# Reading a minibinder interface, swap by swap

The target, a bacterial protein of the carboxymuconolactone decarboxylase family: MKLKPVDKPKSILLKIAYFLSKREFGKVIAPLRYIYARSTPIMMASYKIITTENKLRLPKEIKILIRYYTAHLNECTFCSNAQEFGAAKEKLKIQKLKELFNFRESTNFTPKEKSLLLYLEEVNLTKTASEQTFENLRSYFNETEIVKITWINATENYFNLMAKPLRLTSDELKFPSSKKIKT

The starting binder, 72 residues long: DLSDDAYAAAIEAAFLAFLREMMKKHGPPSPENRKSMARALAEYFFETFFDQPAPKDEEEQDAILQIVLDDL

Here is the predicted structure of the unmutated complex.
């Protein structure tokens, strides 16, 4: 990690953020502790991205596919591990995520999901999409959904570019093991 | 010092002012009013600054209230 941790939050906002992080994840997660605790405006904007996504009407599995595949393409190990934690919490099959690098050949992805993954691949590698790829995506997703997909991909790139250059790594800060909630 | 402290201080001032206004209207935290006060404070905070519903967990709501009270 390139930065030192902020271990003694001074403000009410940070004390609340640290408390909530401990409740949700069992610890103050590394992005908060090392990066976002240093700038309240950046922390608030970054949290607003998360809360905005919760308002977007798309299936949770689709949202996880977008963020996980984008993090994978960006080689952000911390980011992809965080999405695996979210997938497990939502009881999604981790095996499906392992087939993403070979999604074209996999029988675990629908044609709709493959159209999405192809779009994400082109956008992340070339910063645009071909007419053919876009029209294929449009045959499965309406234009409002395409804006939401594009926004989630763009905001995942934001988080990856905050984490990777500042060297958030799983070796220094392992994401805690998820335990099923007792019912 | 042109840090982010002024931005954070403005948000915190609004949060403290809301709590002080509730206490002026309903008295200081008591066994009778503490749950409703904690809920109202959490709802104000999340709706105003995060555009999200507050956590519904009463323990989390109470912890948020106590963090603010400790800063007064």
């Amino acid at each position: 990690m390139k930065l030192k941790p902020v271990d003694k939050p001074k403000s009410i906002l940070l004390k609340i953020a640290y408390f909530l992080s401990k409740r949700e994840f069992g610890k103050v997660i590394a992005p908060l502790r090392y990066i976002y605790a240093r700038s309240t405006p950046i922390m608030m904007a970054s949290y607003k991205i998360i809360t905005t996504e919760n308002k977007l009407r798309l299936p949770k599995e689709i949202k996880i596919l977008i963020r996980y595949y984008t993090a994978h393409l960006n080689e952000c190990t911390f980011c992809s591990n965080a999405q695996e934690f979210g997938a497990a919490k939502e009881k999604l099959k981790i095996q499906k995520l392992k087939e993403l690098f070979n999604f074209r050949e996999s029988t675990n992805f629908t044609p709709k999901e493959k159209s999405l993954l192809l779009y994400l691949e082109e956008v992340n590698l070339t910063k645009t999409a071909s007419e053919q790829t876009f029209e294929n995506l449009r045959s499965y997703f309406n234009e409002t959904e395409i804006v939401k997909i594009t926004w989630i991909n763009a905001t995942e790139n934001y988080f990856n570019l905050m984490a990777k250059p500042l060297r958030l790594t799983s070796d220094e800060l392992k994401f805690p093991s998820s335990k099923k909630i007792k019912t | 010092d042109l840090s982010d402290d002024a931005y954070a201080a403005a948000i915190e001032a609004a949060f403290l002012a809301f709590l002080r206004e509730m206490m002026k209207k309903h008295g200081p935290p008591s066994p009778e009013n503490r749950k409703s006060m904690a809920r109202a404070l959490a709802e104000y905070f999340f709706e105003t600054f995060f555009d999200q519903p507050a956590p519904k967990d009463e323990e989390e709501q109470d912890a948020i209230l106590q963090i603010v009270l400790d800063d007064l």

The site is mostly helical. One stretch of the target displays hydrophobic Ile12, Leu13, Ile16, Phe19 and Leu20, bordered by Ser11, Lys15 and Arg23. Another runs from Arg38 to Lys55 and offers Thr40, Pro41, Met44 and Tyr47. The binder covers both with three helices and their loops. All structures and binding outcomes here are computational estimates, and none has been measured.

Each step is compared with the parent sequence, meaning the best design so far.

## Helix 3 and the hydrophobic patch

Q: If we make D57V+I67V, do we lose affinity?

A: Yes, predicted affinity falls, so the parent sequence stays. The binder's loop residue Asp57 forms a salt bridge with target Arg23, whereas valine finds no lasting partner. In helix 3, Val67 meets target Lys15 and Ile16 as isoleucine does, but with one carbon fewer. Either the missing charge pair or the thinner packing could be responsible.

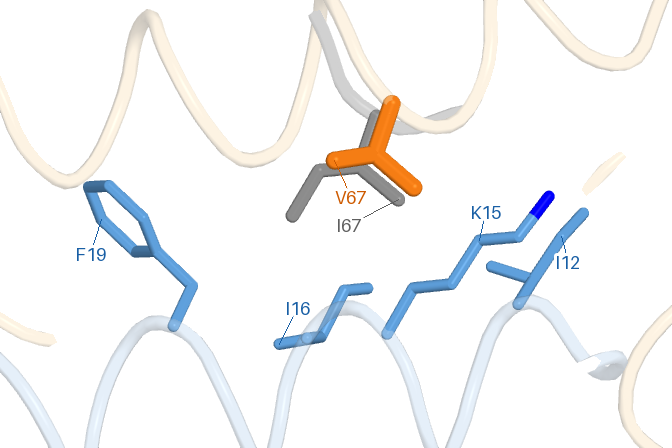
I67V is shown with the old side chain in gray, the new one in orange, and target Ile12, Lys15, Ile16 and Phe19 in blue. These views use one predicted model apiece and draw its polar contacts as dashes; the description keeps to bonds found in a majority of the models.

Q: With L16T+F46H, does the binder become less sticky toward the target?

A: No, it is predicted to be about equally sticky, and neither swap is adopted. The binder's Leu16, in helix 1, rests against target Ile12, which threonine only grazes. In helix 2, histidine gives up Phe46's contact with target Leu20. New contacts may compensate: binder Glu60 reaches that leucine, and binder Phe49 meets target Met44.

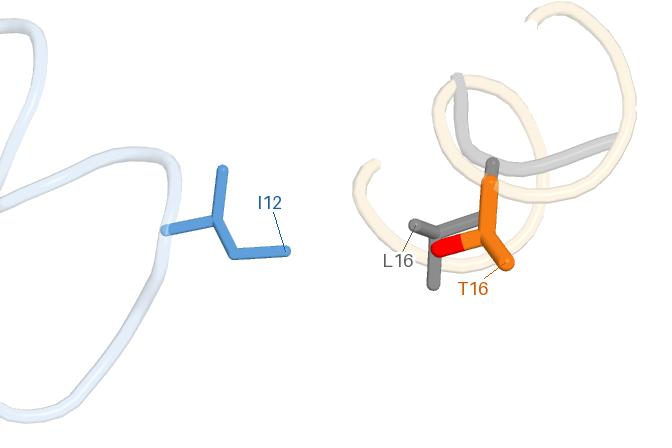
L16T is shown beside target Ile12.

## The N-terminal loop and helix 1

Q: Does E12K hurt or help binding?

A: It hurts, by prediction, and is set aside. The binder's Glu12, in helix 1, hydrogen-bonds to target Ser11 and to the backbone of target Ile12 and Leu13. Those two residues begin a helix, where exposed backbone NH groups typically welcome an acceptor. Lysine cannot play that part and merely leans on target Ile12, which plausibly explains the drop. Binder Ala8, Leu16 and Glu59 also lose contacts.

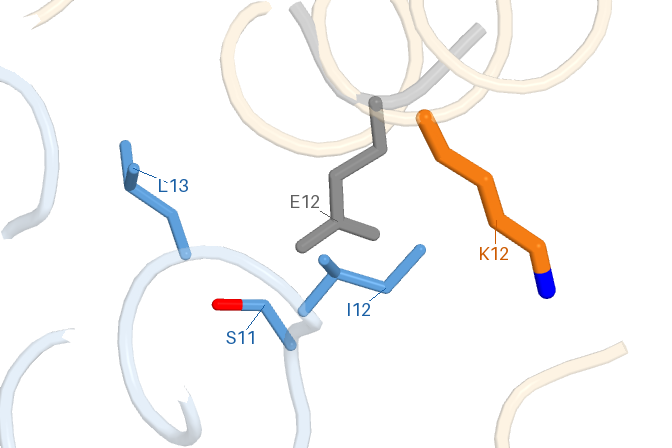
E12K is shown with target Ser11, Ile12 and Leu13.

Q: If we make D4H, does it cost us affinity?

A: Yes, computed affinity drops, and the parent sequence stands. In the binder's first loop, Asp4 hydrogen-bonds to target Ser39 and nestles against it and Pro41. The bulkier histidine only brushes that proline, suggesting a poorer fit. Binder Tyr7 gains contact with target Met44, but binder Asp51 loses its salt bridge to target Lys48.

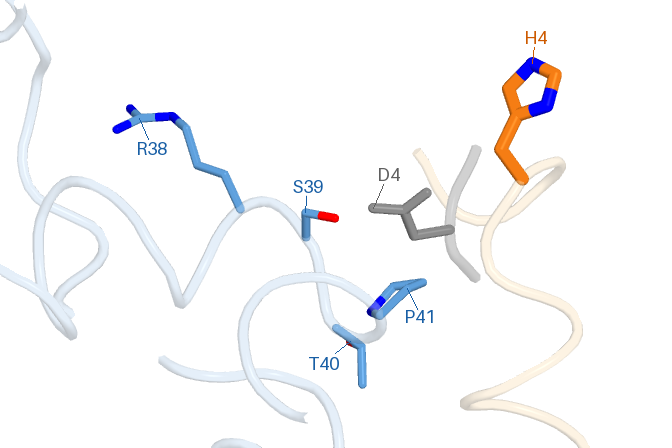
D4H is shown with target Arg38, Ser39, Thr40 and Pro41.

Q: Can you tell me whether D4H+E12I makes the binder less sticky?

A: Yes, it is predicted to be far less sticky, and the pair is dropped. The binder cannot be placed reliably, so there are no new contacts to read. Since D4H alone does less damage, E12I probably adds to it: an isoleucine side chain can make none of binder Glu12's hydrogen bonds.

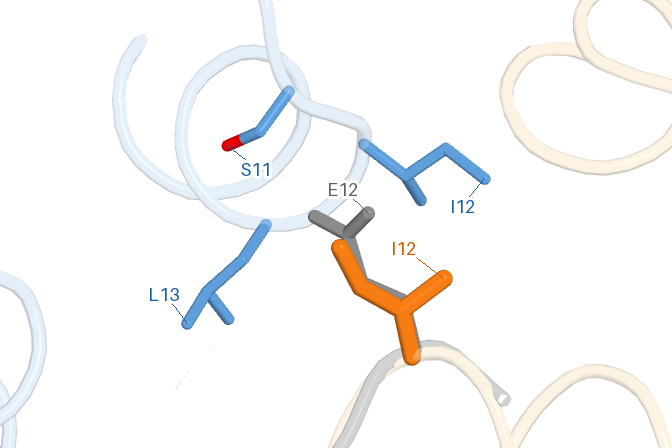
E12I is shown near target Ser11, Ile12 and Leu13.

## Packing along the binder's helices

Q: Say whether F46S+V68M hurts or helps binding.

A: It hurts predicted binding, so neither swap stays. Serine in helix 2 loses binder Phe46's contact with target Leu20, while Met68 in helix 3 touches target Ile12 as valine does. Binder Phe15 also comes away from target Ile12 and Ile16. Losing the ring at position 46 is tolerated in L16T+F46H, so serine itself or the longer methionine may be the trouble.

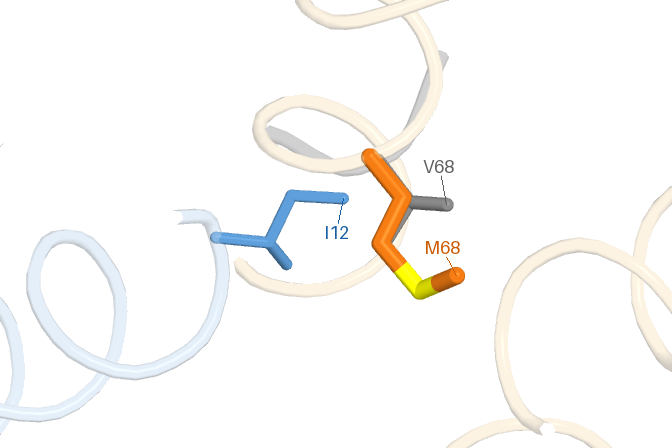
V68M is shown beside target Ile12.

Q: If we make F50V+I67K, do we lose affinity?

A: Yes, modelled affinity falls steeply, and we keep the parent sequence. There, binder Phe50 in helix 2 lies against target Met44 and Tyr47, and binder Ile67 against target Lys15 and Ile16. The variant has no trustworthy bound arrangement. Valine may leave a gap, and lysine may repel target Lys15, but this step cannot separate the two effects.

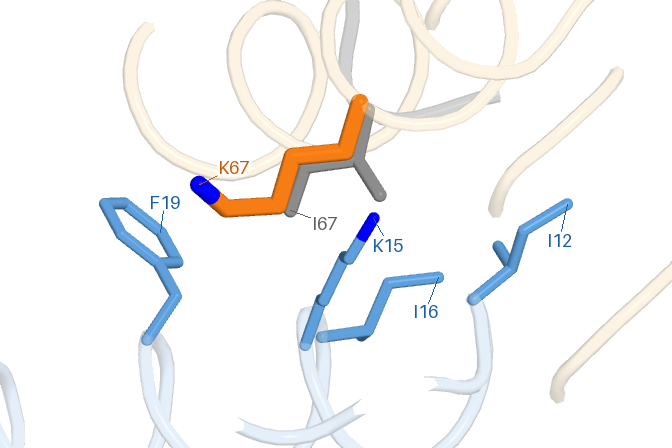
I67K is shown with target Ile12, Lys15, Ile16 and Phe19.

Q: With Y7L, does the binder become less sticky?

A: No, it is predicted to become stickier, and this variant is the new parent sequence. In binder helix 1, Leu7 keeps tyrosine's contacts with target Thr40 and Pro41 and adds Met44. A compact aliphatic side chain seems to suit this largely nonpolar surface. Meanwhile, binder Phe50 replaces binder Ile11 against target Leu13, and binder Glu12 lets go of target Ser11.

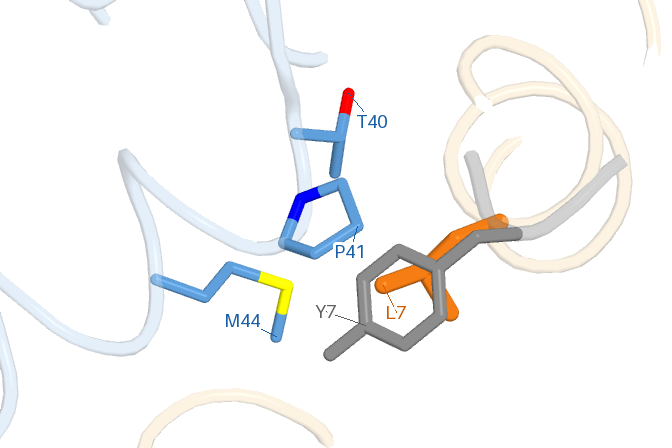
Y7L is shown with target Thr40, Pro41 and Met44.

## Binder positions 12 and 60

Q: Does E12I on its own hurt or help?

A: It hurts predicted binding badly and is not kept. In this parent sequence, binder Glu12's only steady contact is packing against target Ile12, and the variant cannot be positioned with confidence. The contacts therefore do not explain so large a loss, although the nearby target backbone may still need a polar neighbor.

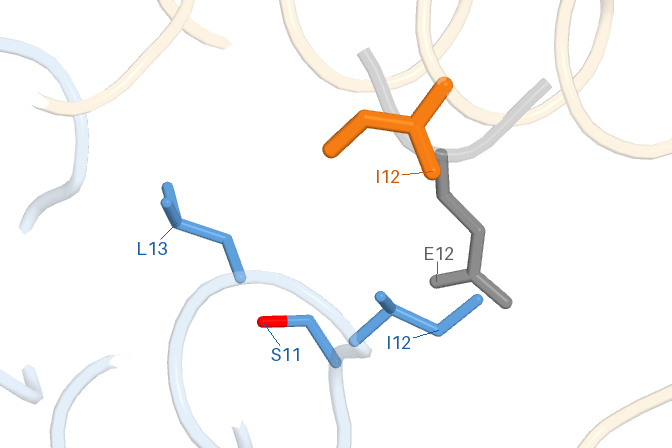
E12I is overlaid on the earlier design's pose, beside target Ser11, Ile12 and Leu13.

Q: If we make E60F, do we give up affinity?

A: Yes, expected affinity falls, so glutamate stays. The binder's Glu60, in helix 3, lies against target Phe19 and Arg23 and forms a salt bridge with the arginine. Phenylalanine leaves the arginine and meets target Ile16, Phe19 and Leu20. The added hydrophobic contact apparently does not repay leaving target Arg23 or accommodating a bulky ring.

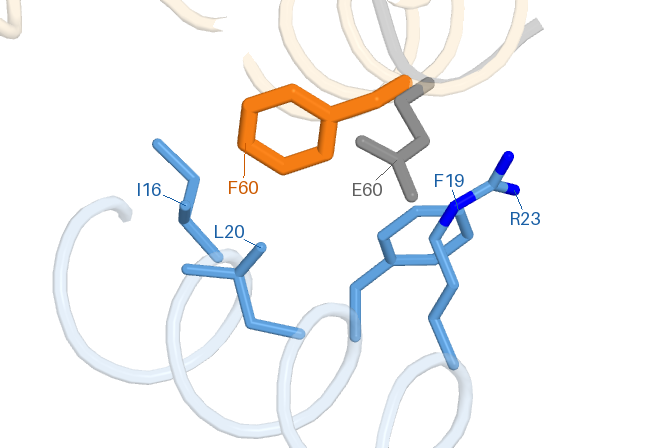
E60F is shown with target Ile16, Phe19, Leu20 and Arg23.

Q: Tell me, is the E12D+E60I variant less sticky toward the target?

A: No, it is computed to be stickier, and both swaps enter the parent sequence. Binder Asp12 touches target Ser11 and Ile12 and hydrogen-bonds to the backbone of target Ile12 and Leu13, as befits a residue that often caps helices. Binder Ile60 forfeits the salt bridge but, unlike phenylalanine, stays against both target Phe19 and Arg23. Binder Gln52 also reaches target Tyr47. Because the swaps arrive together, neither can take sole credit.

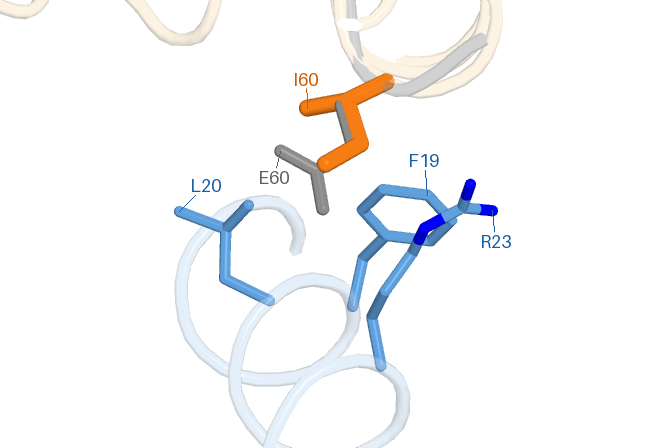
E60I is shown with target Phe19, Leu20 and Arg23.

## Around the target's Tyr47 and Ile16

Q: Say whether I11F+Q52H hurts or helps.

A: Neither: predicted binding is about level, and the parent sequence is unchanged. In binder helix 1, Phe11 adds target Leu13 and Thr40 to isoleucine's contact with Met44. The binder's loop residue His52 gains a hydrogen bond to target Tyr47 but loses glutamine's contact with target Thr51. Binder Leu7 also leaves target Met44, so gains and losses may cancel.

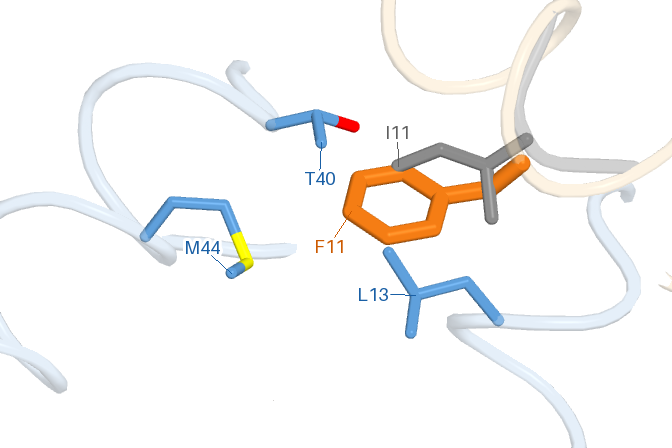
I11F is shown with target Leu13, Thr40 and Met44.

Q: If we make I67M, do we lose affinity?

A: No, predicted affinity is roughly kept, though without a gain isoleucine stays. Either side chain reaches from binder helix 3 to target Lys15, Ile16 and Phe19. The position seems to accept a similarly sized hydrophobic residue, branched or not.

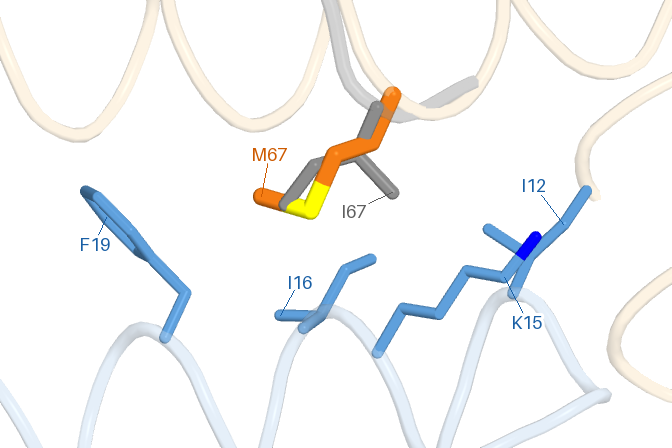
I67M is shown with target Ile12, Lys15, Ile16 and Phe19.

Q: With D5H+Q52D, does the binder become less sticky?

A: No, it is modelled as about equally sticky, and neither loop swap is carried forward. Binder Asp5 hydrogen-bonds to the backbone of target Thr40, while histidine rests on target Arg38 instead. Binder Asp52 keeps glutamine's contacts with target Tyr47 and Thr51 and adds a hydrogen bond to the tyrosine. Binder Asp4 and Ala8 take up target Thr40, perhaps covering the loss.

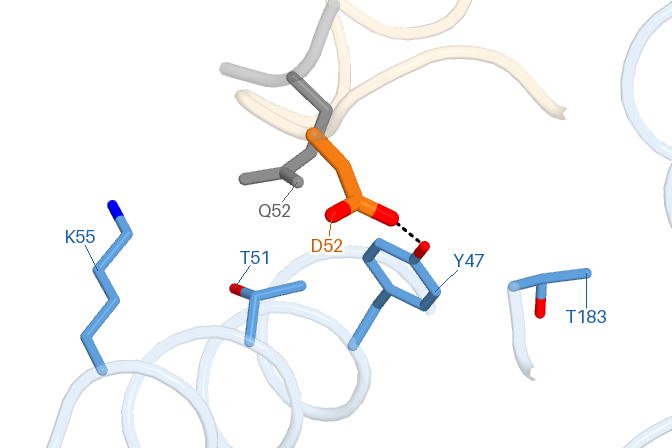
Q52D is shown with target Tyr47, Thr51 and Lys55.

Q: Does F15L+F45L hurt or help binding?

A: It helps, by prediction, and both swaps join the parent sequence. In binder helix 1, Leu15 only skims target Ile12 and Ile16, which phenylalanine presses against. In helix 2, Leu45 keeps target Ile16 but releases Leu13. Binder Phe46 and Val68 lose target contacts too, so the contacts do not explain the gain. Smaller side chains might let the helices settle more comfortably, but that is conjecture.

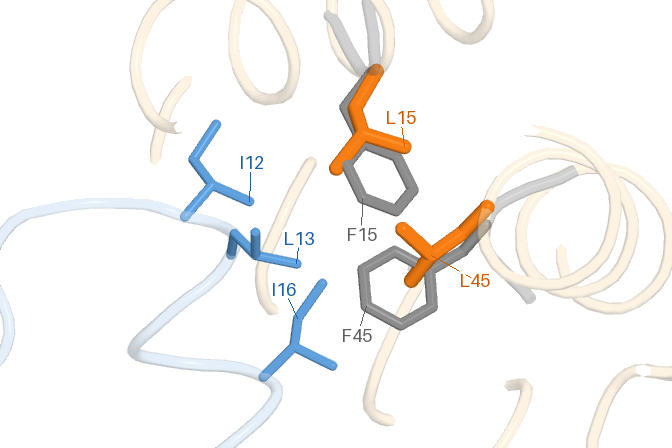
F15L+F45L is shown with target Ile12, Leu13 and Ile16.

## Around the target's Ile12

Q: If we make D12V, does it cost affinity?

A: Yes, predicted affinity falls sharply, and aspartate stays. Valine at binder position 12 hardly reaches target Ile12 and cannot make aspartate's hydrogen bonds to the backbone of target Ile12 and Leu13. Binder Leu2 and Asp5 lose contacts as well. As with isoleucine, a nonpolar side chain probably leaves the end of the target helix unsatisfied.

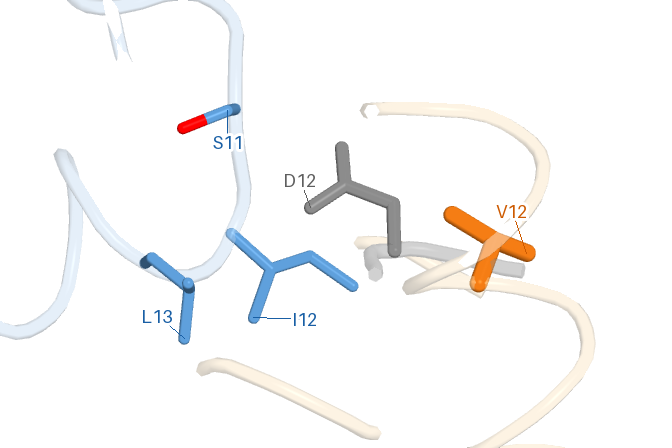
D12V is shown with target Ser11, Ile12 and Leu13.

Q: With D12N, does the binder become less sticky?

A: No, it is expected to be about as sticky, and the parent sequence stands. Like aspartate, binder Asn12 touches target Ser11 and Ile12 and hydrogen-bonds to the latter's backbone, although the bond to target Leu13 is gone. Asparagine is neutral, which suggests that a well-placed acceptor matters more here than a negative charge.

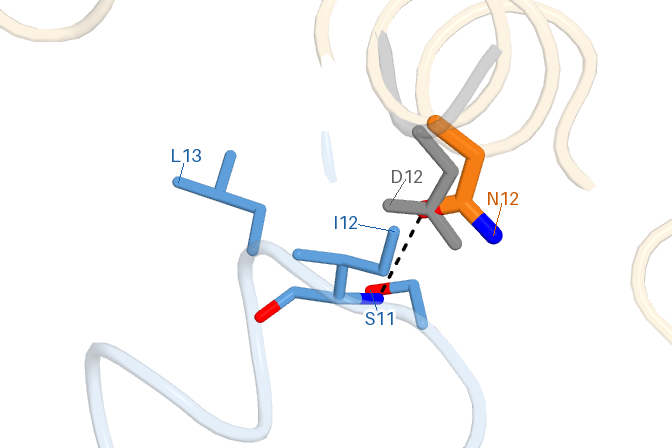
D12N is shown with target Ser11, Ile12 and Leu13.

Q: Say whether L2Q+D71V hurts or helps.

A: Neither: computed binding is much the same, and the swaps are left out. In the binder's first loop, glutamine loses Leu2's contact with target Val6. In helix 3, Val71 stays against target Ile12 but lacks aspartate's salt bridge to target Lys15. Binder Asp5 also leaves target Thr40, while binder Asp4 meets target Ser39. These contacts near the binder's ends appear dispensable or replaceable.

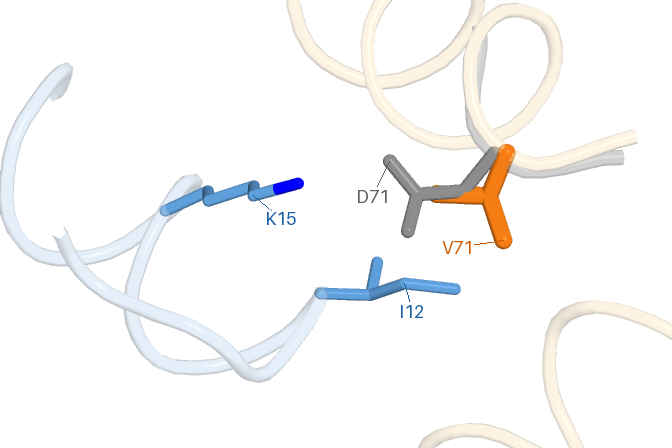
D71V is shown with target Ile12 and Lys15.

## The interface as a whole

The highest-ranked design carries Y7L+E12D+F15L+F45L+E60I. It is predicted to bind far better than the start, with a confidently modelled interface.

Its sequence: DLSDDALAAAIDAALLAFLREMMKKHGPPSPENRKSMARALAEYLFETFFDQPAPKDEEIQDAILQIVLDDL

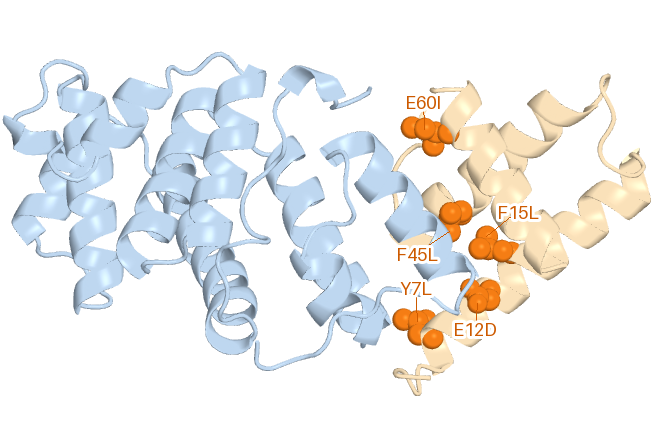
The whole complex is shown with the target in pale blue, the binder in pale orange, and side chains that differ from the start as orange spheres.

Most clearly, the predictions favor a hydrogen-bond acceptor at binder position 12, facing the backbone of target Ile12 and Leu13. Aspartate and asparagine serve about equally. Lysine is disfavored, and isoleucine and valine strongly so.

They also favor hydrophobic side chains of moderate size on the binder: Leu7 against target Thr40, Pro41 and Met44, isoleucine or methionine at 67 against target Lys15, Ile16 and Phe19, and leucines at 15 and 45, judged as a pair. Position 60 accepts isoleucine alongside binder Asp12, whereas phenylalanine there fares worse than glutamate. Extra aromatic bulk brings no automatic benefit.

The predictions support keeping binder Asp4 over histidine and, on the weaker evidence of paired swaps, binder Phe50 against target Met44 and Tyr47 and binder Asp57 beside target Arg23. They leave more freedom at binder positions 2, 5, 52 and 71.